# Side-chain swaps in a minibinder against a LexA family protein

The binder covered a stretch of β-strands and neighbouring loops on a LexA family protein from Enterobacteriaceae, where hydrophobic side chains lay among charged ones. All structures and binding outcomes here were computed, not measured.

Target sequence: RREVSALTDARKTLAYDFFRILRAPHEYVVRNRPSTFFVRAAGLSMINAGINDGAILVVDRSLTARHGSIVVALVDGEFTVKILHTYPELLLMPSNPAYKPIRVNPESLEIWGVVTFALNQFSHVHAR

Starting binder, 65 residues: QNIRVFEDPELGLYQIIAYNDRDGDELTIYIPYDDGDDDDEDSEENREGRERMREIVERVLRRLR

Backbone model:
């Protein structure tokens, strides 16, 4: 059974702000609506790829991930955003030298989509 | 549990909140869905896209069991 009743007003506020922020450039960054979803990434592991703490990522499930793609992936039961390396070995690479690469068993890697855009917020836009 | 899933029918979204123990990053994944109430997007490709999104969420829910 799903945990559908646990959603709160805070979740609605975050989703509402997310769509308000992206509304104007929507057609530029959303290239394929049925395959597109969004991810808010909190953390620093991809900072050198231009993905700041709290960035909104535009993710496309229809794209084939290749070596060098930034992907949203599920590996060993955990979601992550990393750079896919397919050679010389299969790795999920952070873009921050303070973090270690993740060695991946191909059978435990599930790529949810390829990140096409990162939207960084530099000013607060969530004031009520 | 490092993964929690919520549904918001008013916004038409699934929301997956996932914390990663390995790097301390937290992802909030927003997955839009449409229960067939949008006439402008009532194509077979759009229906298939919605079903694929729902299947993804169902797989996450099964893993939490």
């Amino acid at each position: 059974r799903r945990e559908v009743s646990a959603l709160t007003d805070a979740r609605k506020t975050l989703a509402y702000d997310f769509f308000r922020i992206l509304r104007a450039p929507h057609e530029y960054v959303v290239r394929n609506r049925p395959s597109t979803f969004f991810v808010r990434a909190a953390g620093l592991s991809m900072i050198n790829a231009g993905i700041n703490d709290g960035a909104i990522l535009v993710v496309d499930r229809s794209l084939t991930a290749r070596h060098g793609s930034i992907v949203v992936a599920l590996v060993d039961g955990e979601f992550t955003v990393k750079i896919l390396h397919t050679y010389p070995e299969l790795l999920l690479m952070p873009s921050n030298p303070a973090y270690k690469p993740i060695r991946v068993n191909p059978e435990s890697l599930e790529i949810w989509g390829v990140v096409t855009f990162a939207l960084n917020q530099f000013s607060h836009v969530h004031a009520r | 549990q490092n993964i929690r899933v919520f549904e918001d029918p008013e916004l038409g979204l699934y929301q997956i909140i996932a914390y990663n123990d390995r790097d301390g990053d937290e992802l909030t994944i927003y997955i839009p869905y449409d229960d067939g109430d949008d006439d402008d997007e009532d194509s077979e490709e759009n229906r298939e896209g919605r079903e694929r999104m729902r299947e993804i969420v169902e797989r996450v829910l099964r893993r939490l069991r």

Each candidate added swaps to the template, the best binder so far, and was compared with it.

## R50Y and M53Q

In the binder's helix, Arg50 made no lasting contact, while Met53 lay against target Ser35, Phe37 and Arg61. This candidate was predicted to bind more strongly and became the template. Tyr50 rested on target Arg33 and Pro34, and Gln53 hydrogen-bonded to Arg61 and the backbone of Pro34 and Thr36. Either swap may have helped anchor the helix.

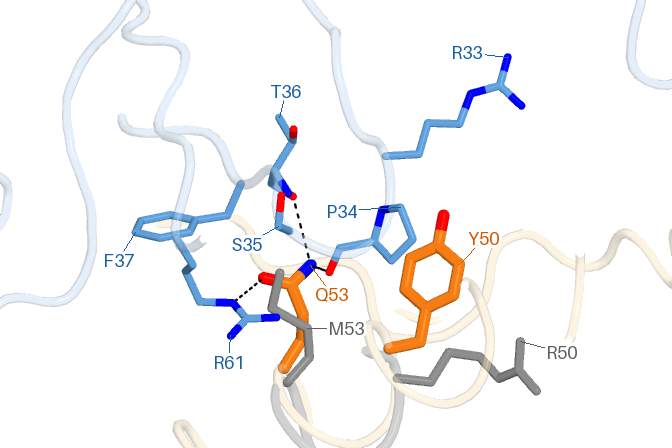
M53Q and R50Y near target Arg33, Pro34 and Arg61, with old side chains gray, new ones orange and target residues blue. Each close-up shows one of several predicted models, with close polar atoms joined by dashes; some don't hold up in repeat predictions, and the text doesn't count them.

## R22V, L27N and T28V

Binder loop residue Arg22 formed a salt bridge with target Asp76. In the third strand, Leu27 nestled among target Val39, Ala41, Phe79, Thr80 and Val81, and Thr28 paired with Arg40's backbone. With these swaps, the predicted verdict was severe impairment. Val28 kept the pairing, but the salt bridge vanished and Asn27 only hydrogen-bonded to target Ala42. Polar asparagine probably suited the hydrophobic pocket poorly.

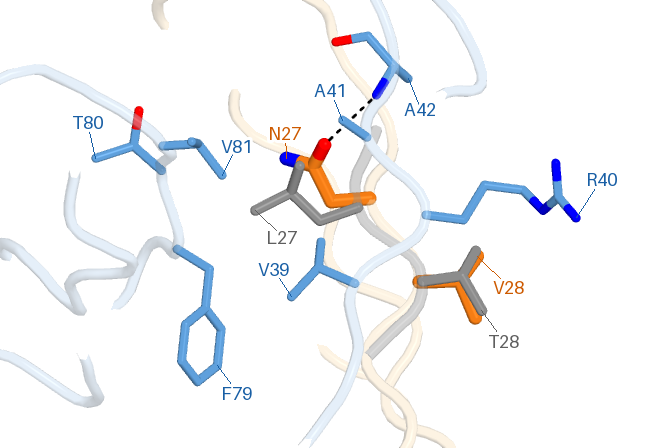
L27N and T28V near target Val39, Arg40, Ala42 and Phe79.

## I3A, Y50R and Q53A

Binder Ile3, in the first strand, touched target Phe79, while Tyr50 and Gln53 held the region around Pro34. The candidate bound less readily in the model. All three positions lost contact and the binder shifted, so no single loss could be blamed.

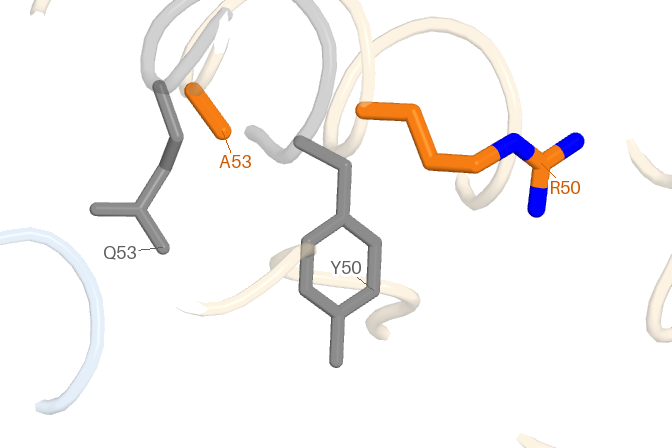
Q53A and Y50R, with the old binder laid onto the new pose.

## E26G and I29K

In the binder's third strand, Glu26 paired with target Ala42's backbone, and Ile29 touched Phe37, Val39 and Phe79. By the model's reckoning, this was a far weaker binder, and it could not be placed reliably. Glycine may have loosened the strand, and lysine would have brought charge into a hydrophobic patch.

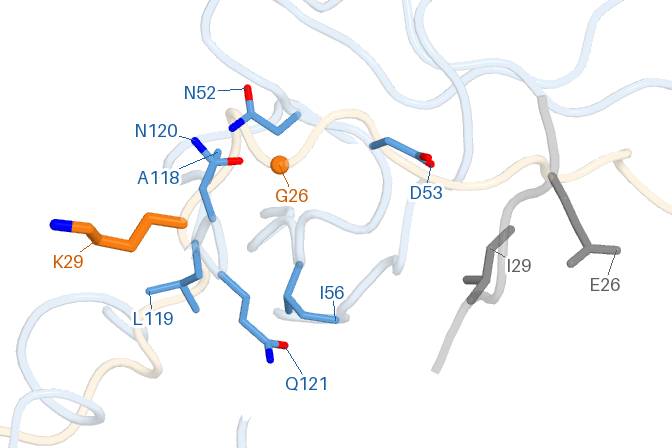
I29K and E26G laid onto the earlier pose, with target Asn52, Asp53, Ile56 and Ala118 to Gln121.

## L27I, Y50I and R59F

Binder Leu27 filled its pocket, Tyr50 covered target Arg33 and Pro34, and helix residue Arg59 formed a salt bridge with target Glu110. Together the swaps greatly worsened predicted binding. Ile27 reached only target Val39 and Phe79, Ile50 lost contact, and Phe59 traded the bridge for Leu74 and Trp112. Isoleucine's branching may have fitted the pocket less well.

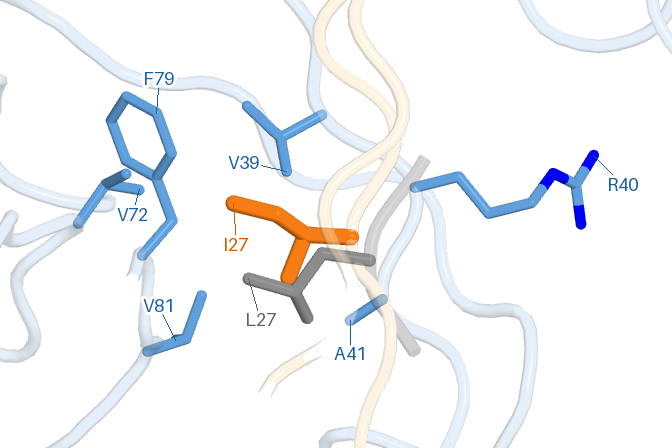
L27I near target Val39, Ala41, Phe79 and Val81.

## R63Q

Arg63, near the end of the binder's helix, also paired with target Glu110. R63Q was expected to leave binding about as it was, and was not kept. Gln63 merely grazed target Leu74, suggesting that this salt bridge was dispensable.

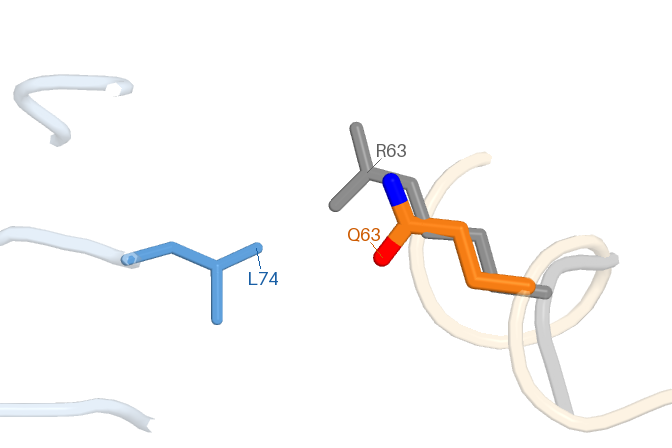
R63Q beside target Leu74.

## V60L

Binder helix residue Val60 lay against target Phe79 and Trp112. This candidate was predicted to bind more strongly and became the template. Leu60 touched the same rings, and its longer side chain probably filled the space beside them better.

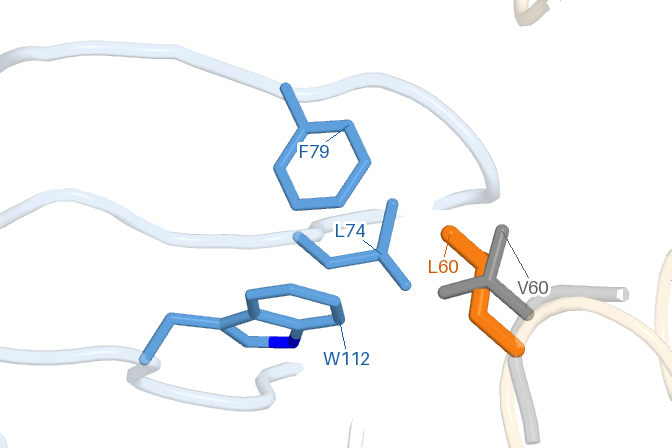
V60L near target Leu74, Phe79 and Trp112.

## L11R and N46E

Binder loop residue Leu11 had no stable partner on the target, and helix residue Asn46 touched target Pro34. The predicted verdict was essentially no change, so the template stayed. Arg11 found no partner and Glu46 still touched Pro34, suggesting that both sites tolerated charge.

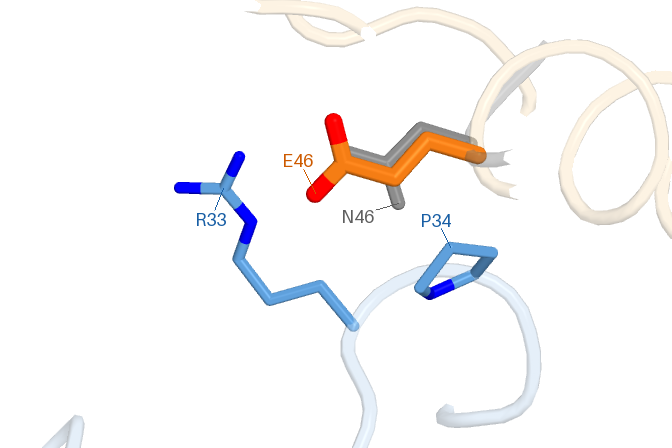
N46E near target Arg33 and Pro34.

## D21E

Binder loop residue Asp21 made a backbone hydrogen bond to target Glu78, close to that residue's like charge. The candidate bound much as before in the model and was set aside. Glu21 kept both the bond and the unfavourable proximity.

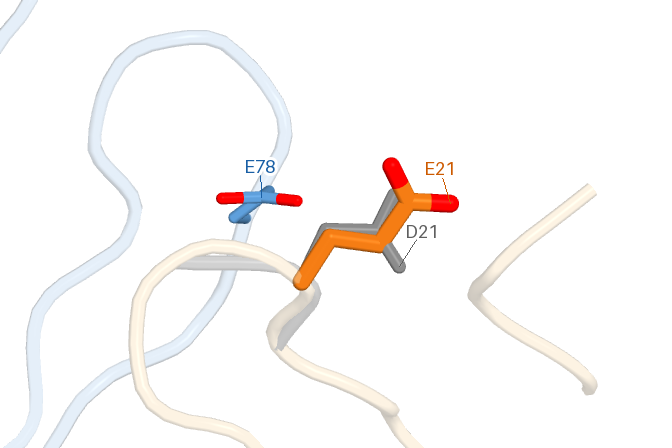
D21E beside target Glu78.

## I29F

Binder Ile29 sat on target Phe37, Val39 and Phe79. By the model's reckoning, I29F was a weaker binder than the template. Phe29 also reached target Val72, but the binder shifted, and its Ile3, Ile16 and Ile31 lost contacts with Phe79, Trp112 and Phe37, respectively. In this template, the ring seemed to fit at its neighbours' expense.

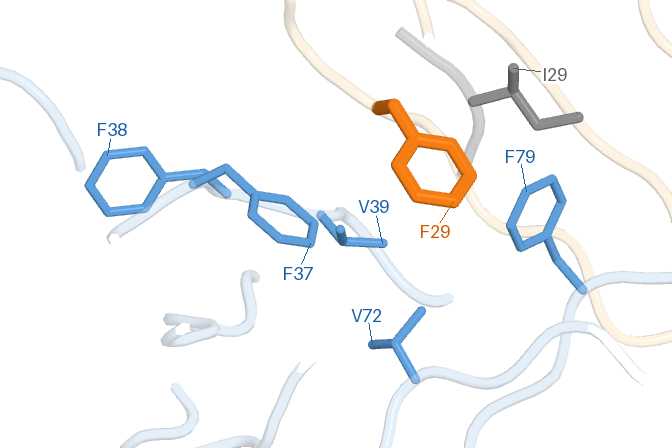
I29F near target Phe37, Val39, Val72 and Phe79.

## N46E

Binder Asn46, resting on target Pro34, was swapped alone. Predicted binding hardly moved, and the swap was dropped. Glu46 retained the contact, which apparently did not require an amide.

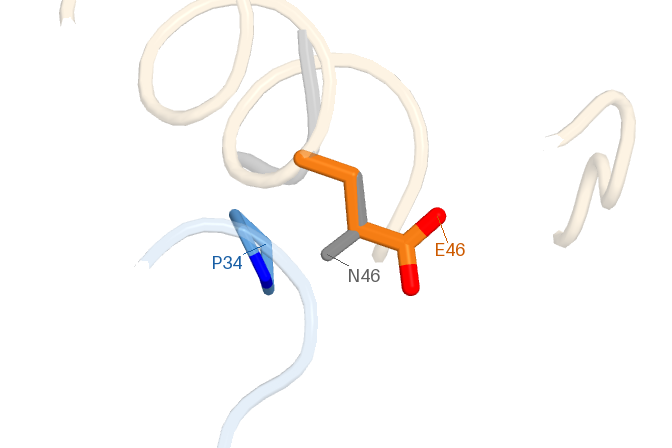
N46E beside target Pro34.

## D23E, L27A and R63V

Binder loop residue Asp23 paired with target Lys82 and touched Tyr99, Leu27 occupied its pocket, and Arg63 paired with target Glu110. These swaps were expected to weaken binding greatly. Glu23 kept its contacts, Val63 had none, and Ala27 only brushed target Val39, Arg40 and Ala42. The binder shifted, and its Asp25 lost target Ser45 and Lys82. The emptied pocket was the likeliest cause, though it was not tested alone.

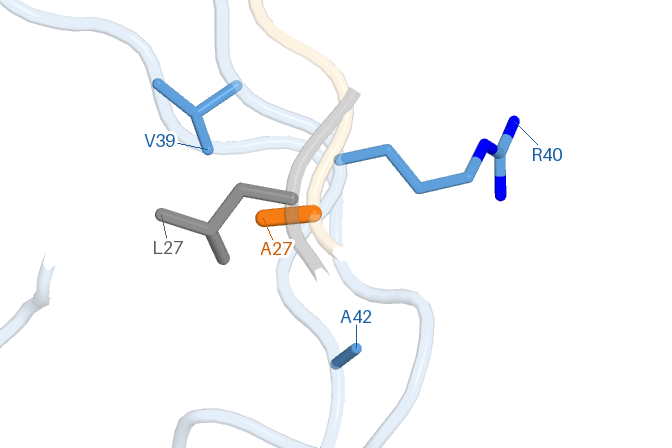
L27A near target Val39, Arg40 and Ala42.

## D21E, D25E and I29F

Binder Asp21 bonded to target Glu78, and Ile29 sat on Phe37, Val39 and Phe79. Asp25, in the binder's third strand, touched target Gly43, hydrogen-bonded to Ser45 and paired with Lys82. This candidate was predicted to bind more strongly and became the template.

Glu25 kept those contacts and added hydrogen bonds to the backbone of target Leu44 and Ser45. Glu21 kept its bond without the close like charge, and Phe29 extended to target Val72 and Trp112. Alone, D21E had been neutral and I29F unfavourable, so the gain probably arose from D25E or from the combination.

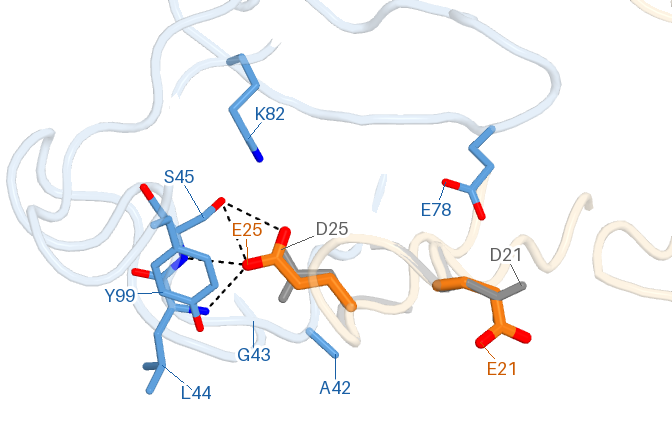
D25E and D21E near target Leu44, Ser45, Glu78 and Lys82.

## G49P

Gly49, in the binder's helix, made a backbone hydrogen bond to target Arg61. With proline introduced, the predicted verdict was severe impairment. The bond disappeared, the binder shifted, and its Ile16 and Phe29 left target Trp112. Proline probably distorted the helix.

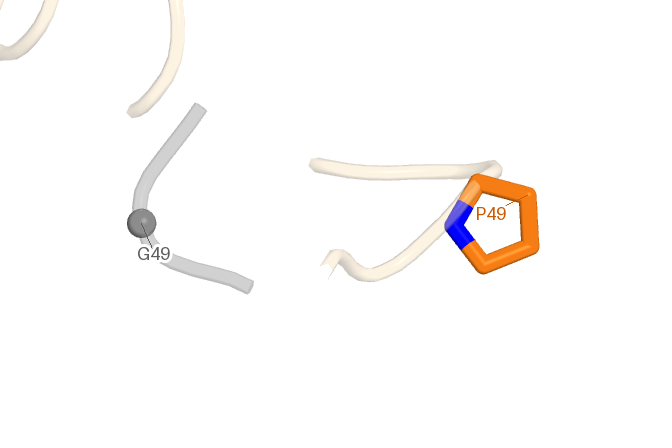
G49P, with the old binder laid onto the new pose.

## L11R and E48R

Neither binder Leu11 nor helix residue Glu48 engaged the target consistently. The candidate bound about as readily in the model and was not adopted. Neither arginine found a partner. Binder Phe6 and Glu7 lost contacts around target Ser5 and Leu7, apparently at little cost.

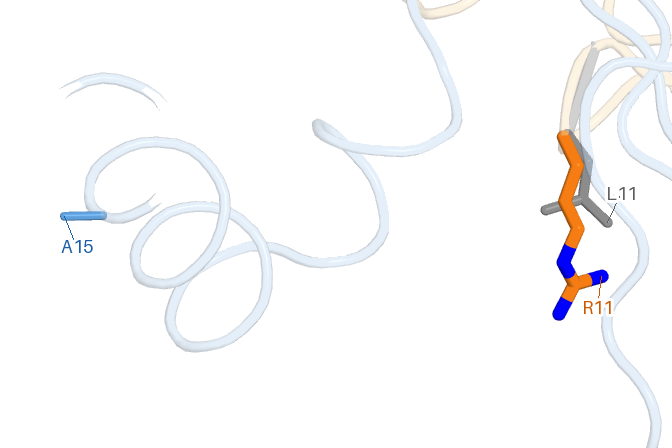
L11R near target Ala15.

## A18L

Ala18, in the binder's second strand, touched target Phe79. By the model's reckoning, A18L was a far weaker binder. Leu18 still met that ring, but the binder shifted, pulling its Ile3 off Phe79 and its Ile16 and Phe29 off Trp112. Leucine was probably too bulky here.

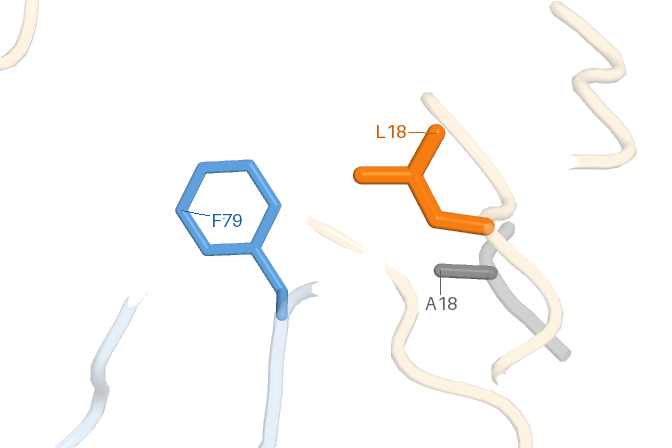
A18L beside target Phe79.

## D35Q and Y50I

Binder loop residue Asp35 formed a salt bridge with target Arg33, and Tyr50 covered Arg33 and Pro34. The pair greatly worsened predicted binding. Neither new residue held the target, and the binder shifted. Releasing the Arg33 loop at both points probably explained the decline.

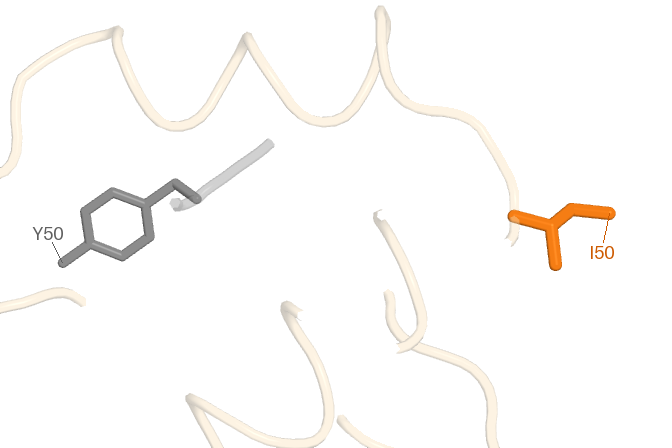
Y50I, with the old binder laid onto the new pose.

## The final design and what the predictions favored

The best design carried D21E, D25E, I29F, R50Y, M53Q and V60L. It was predicted to bind far better than the start, with a confidently modelled interface.

Final binder: QNIRVFEDPELGLYQIIAYNERDGEELTFYIPYDDGDDDDEDSEENREGYERQREIVERLLRRLR

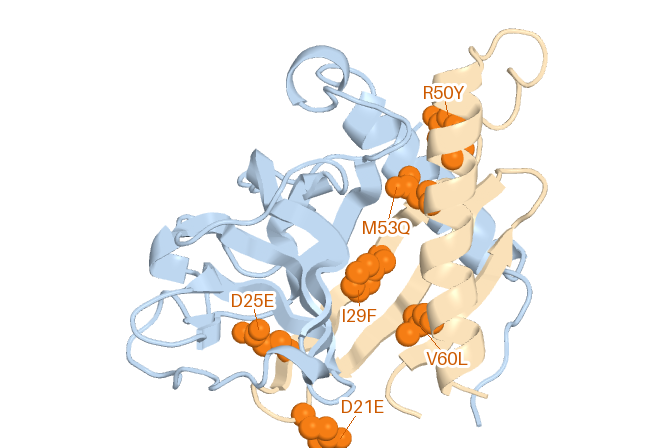
The final complex, with the target pale blue, the binder pale orange and changed side chains as orange spheres.

The predictions favored a binder strand whose residues 26, 28 and 30 paired with the backbone of target Ala42, Arg40 and Phe38. Beside it, binder Leu27 filled the pocket at target Val39, Ala41 and Val81, a small Ala18 met Phe79, and Leu60 covered Phe79 and Trp112. Binder position 29 suited a hydrophobic residue, with phenylalanine favored only alongside Glu21 and Glu25.

At the edges, the predictions favored acidic binder residues at 23 and 25 facing target Lys82, an aromatic Tyr50 over Arg33 and Pro34, and a hydrogen-bonding Gln53 by Arg61, although these were supported only by grouped swaps. Binder positions 11, 46, 48 and 63 tolerated the changes made in neutral candidates.

The clearest things to avoid were bulk at binder position 18 and proline at 49. Every candidate that replaced Leu27 or Tyr50 also fared worse in the model, as did the one combining glycine at 26 with lysine at 29.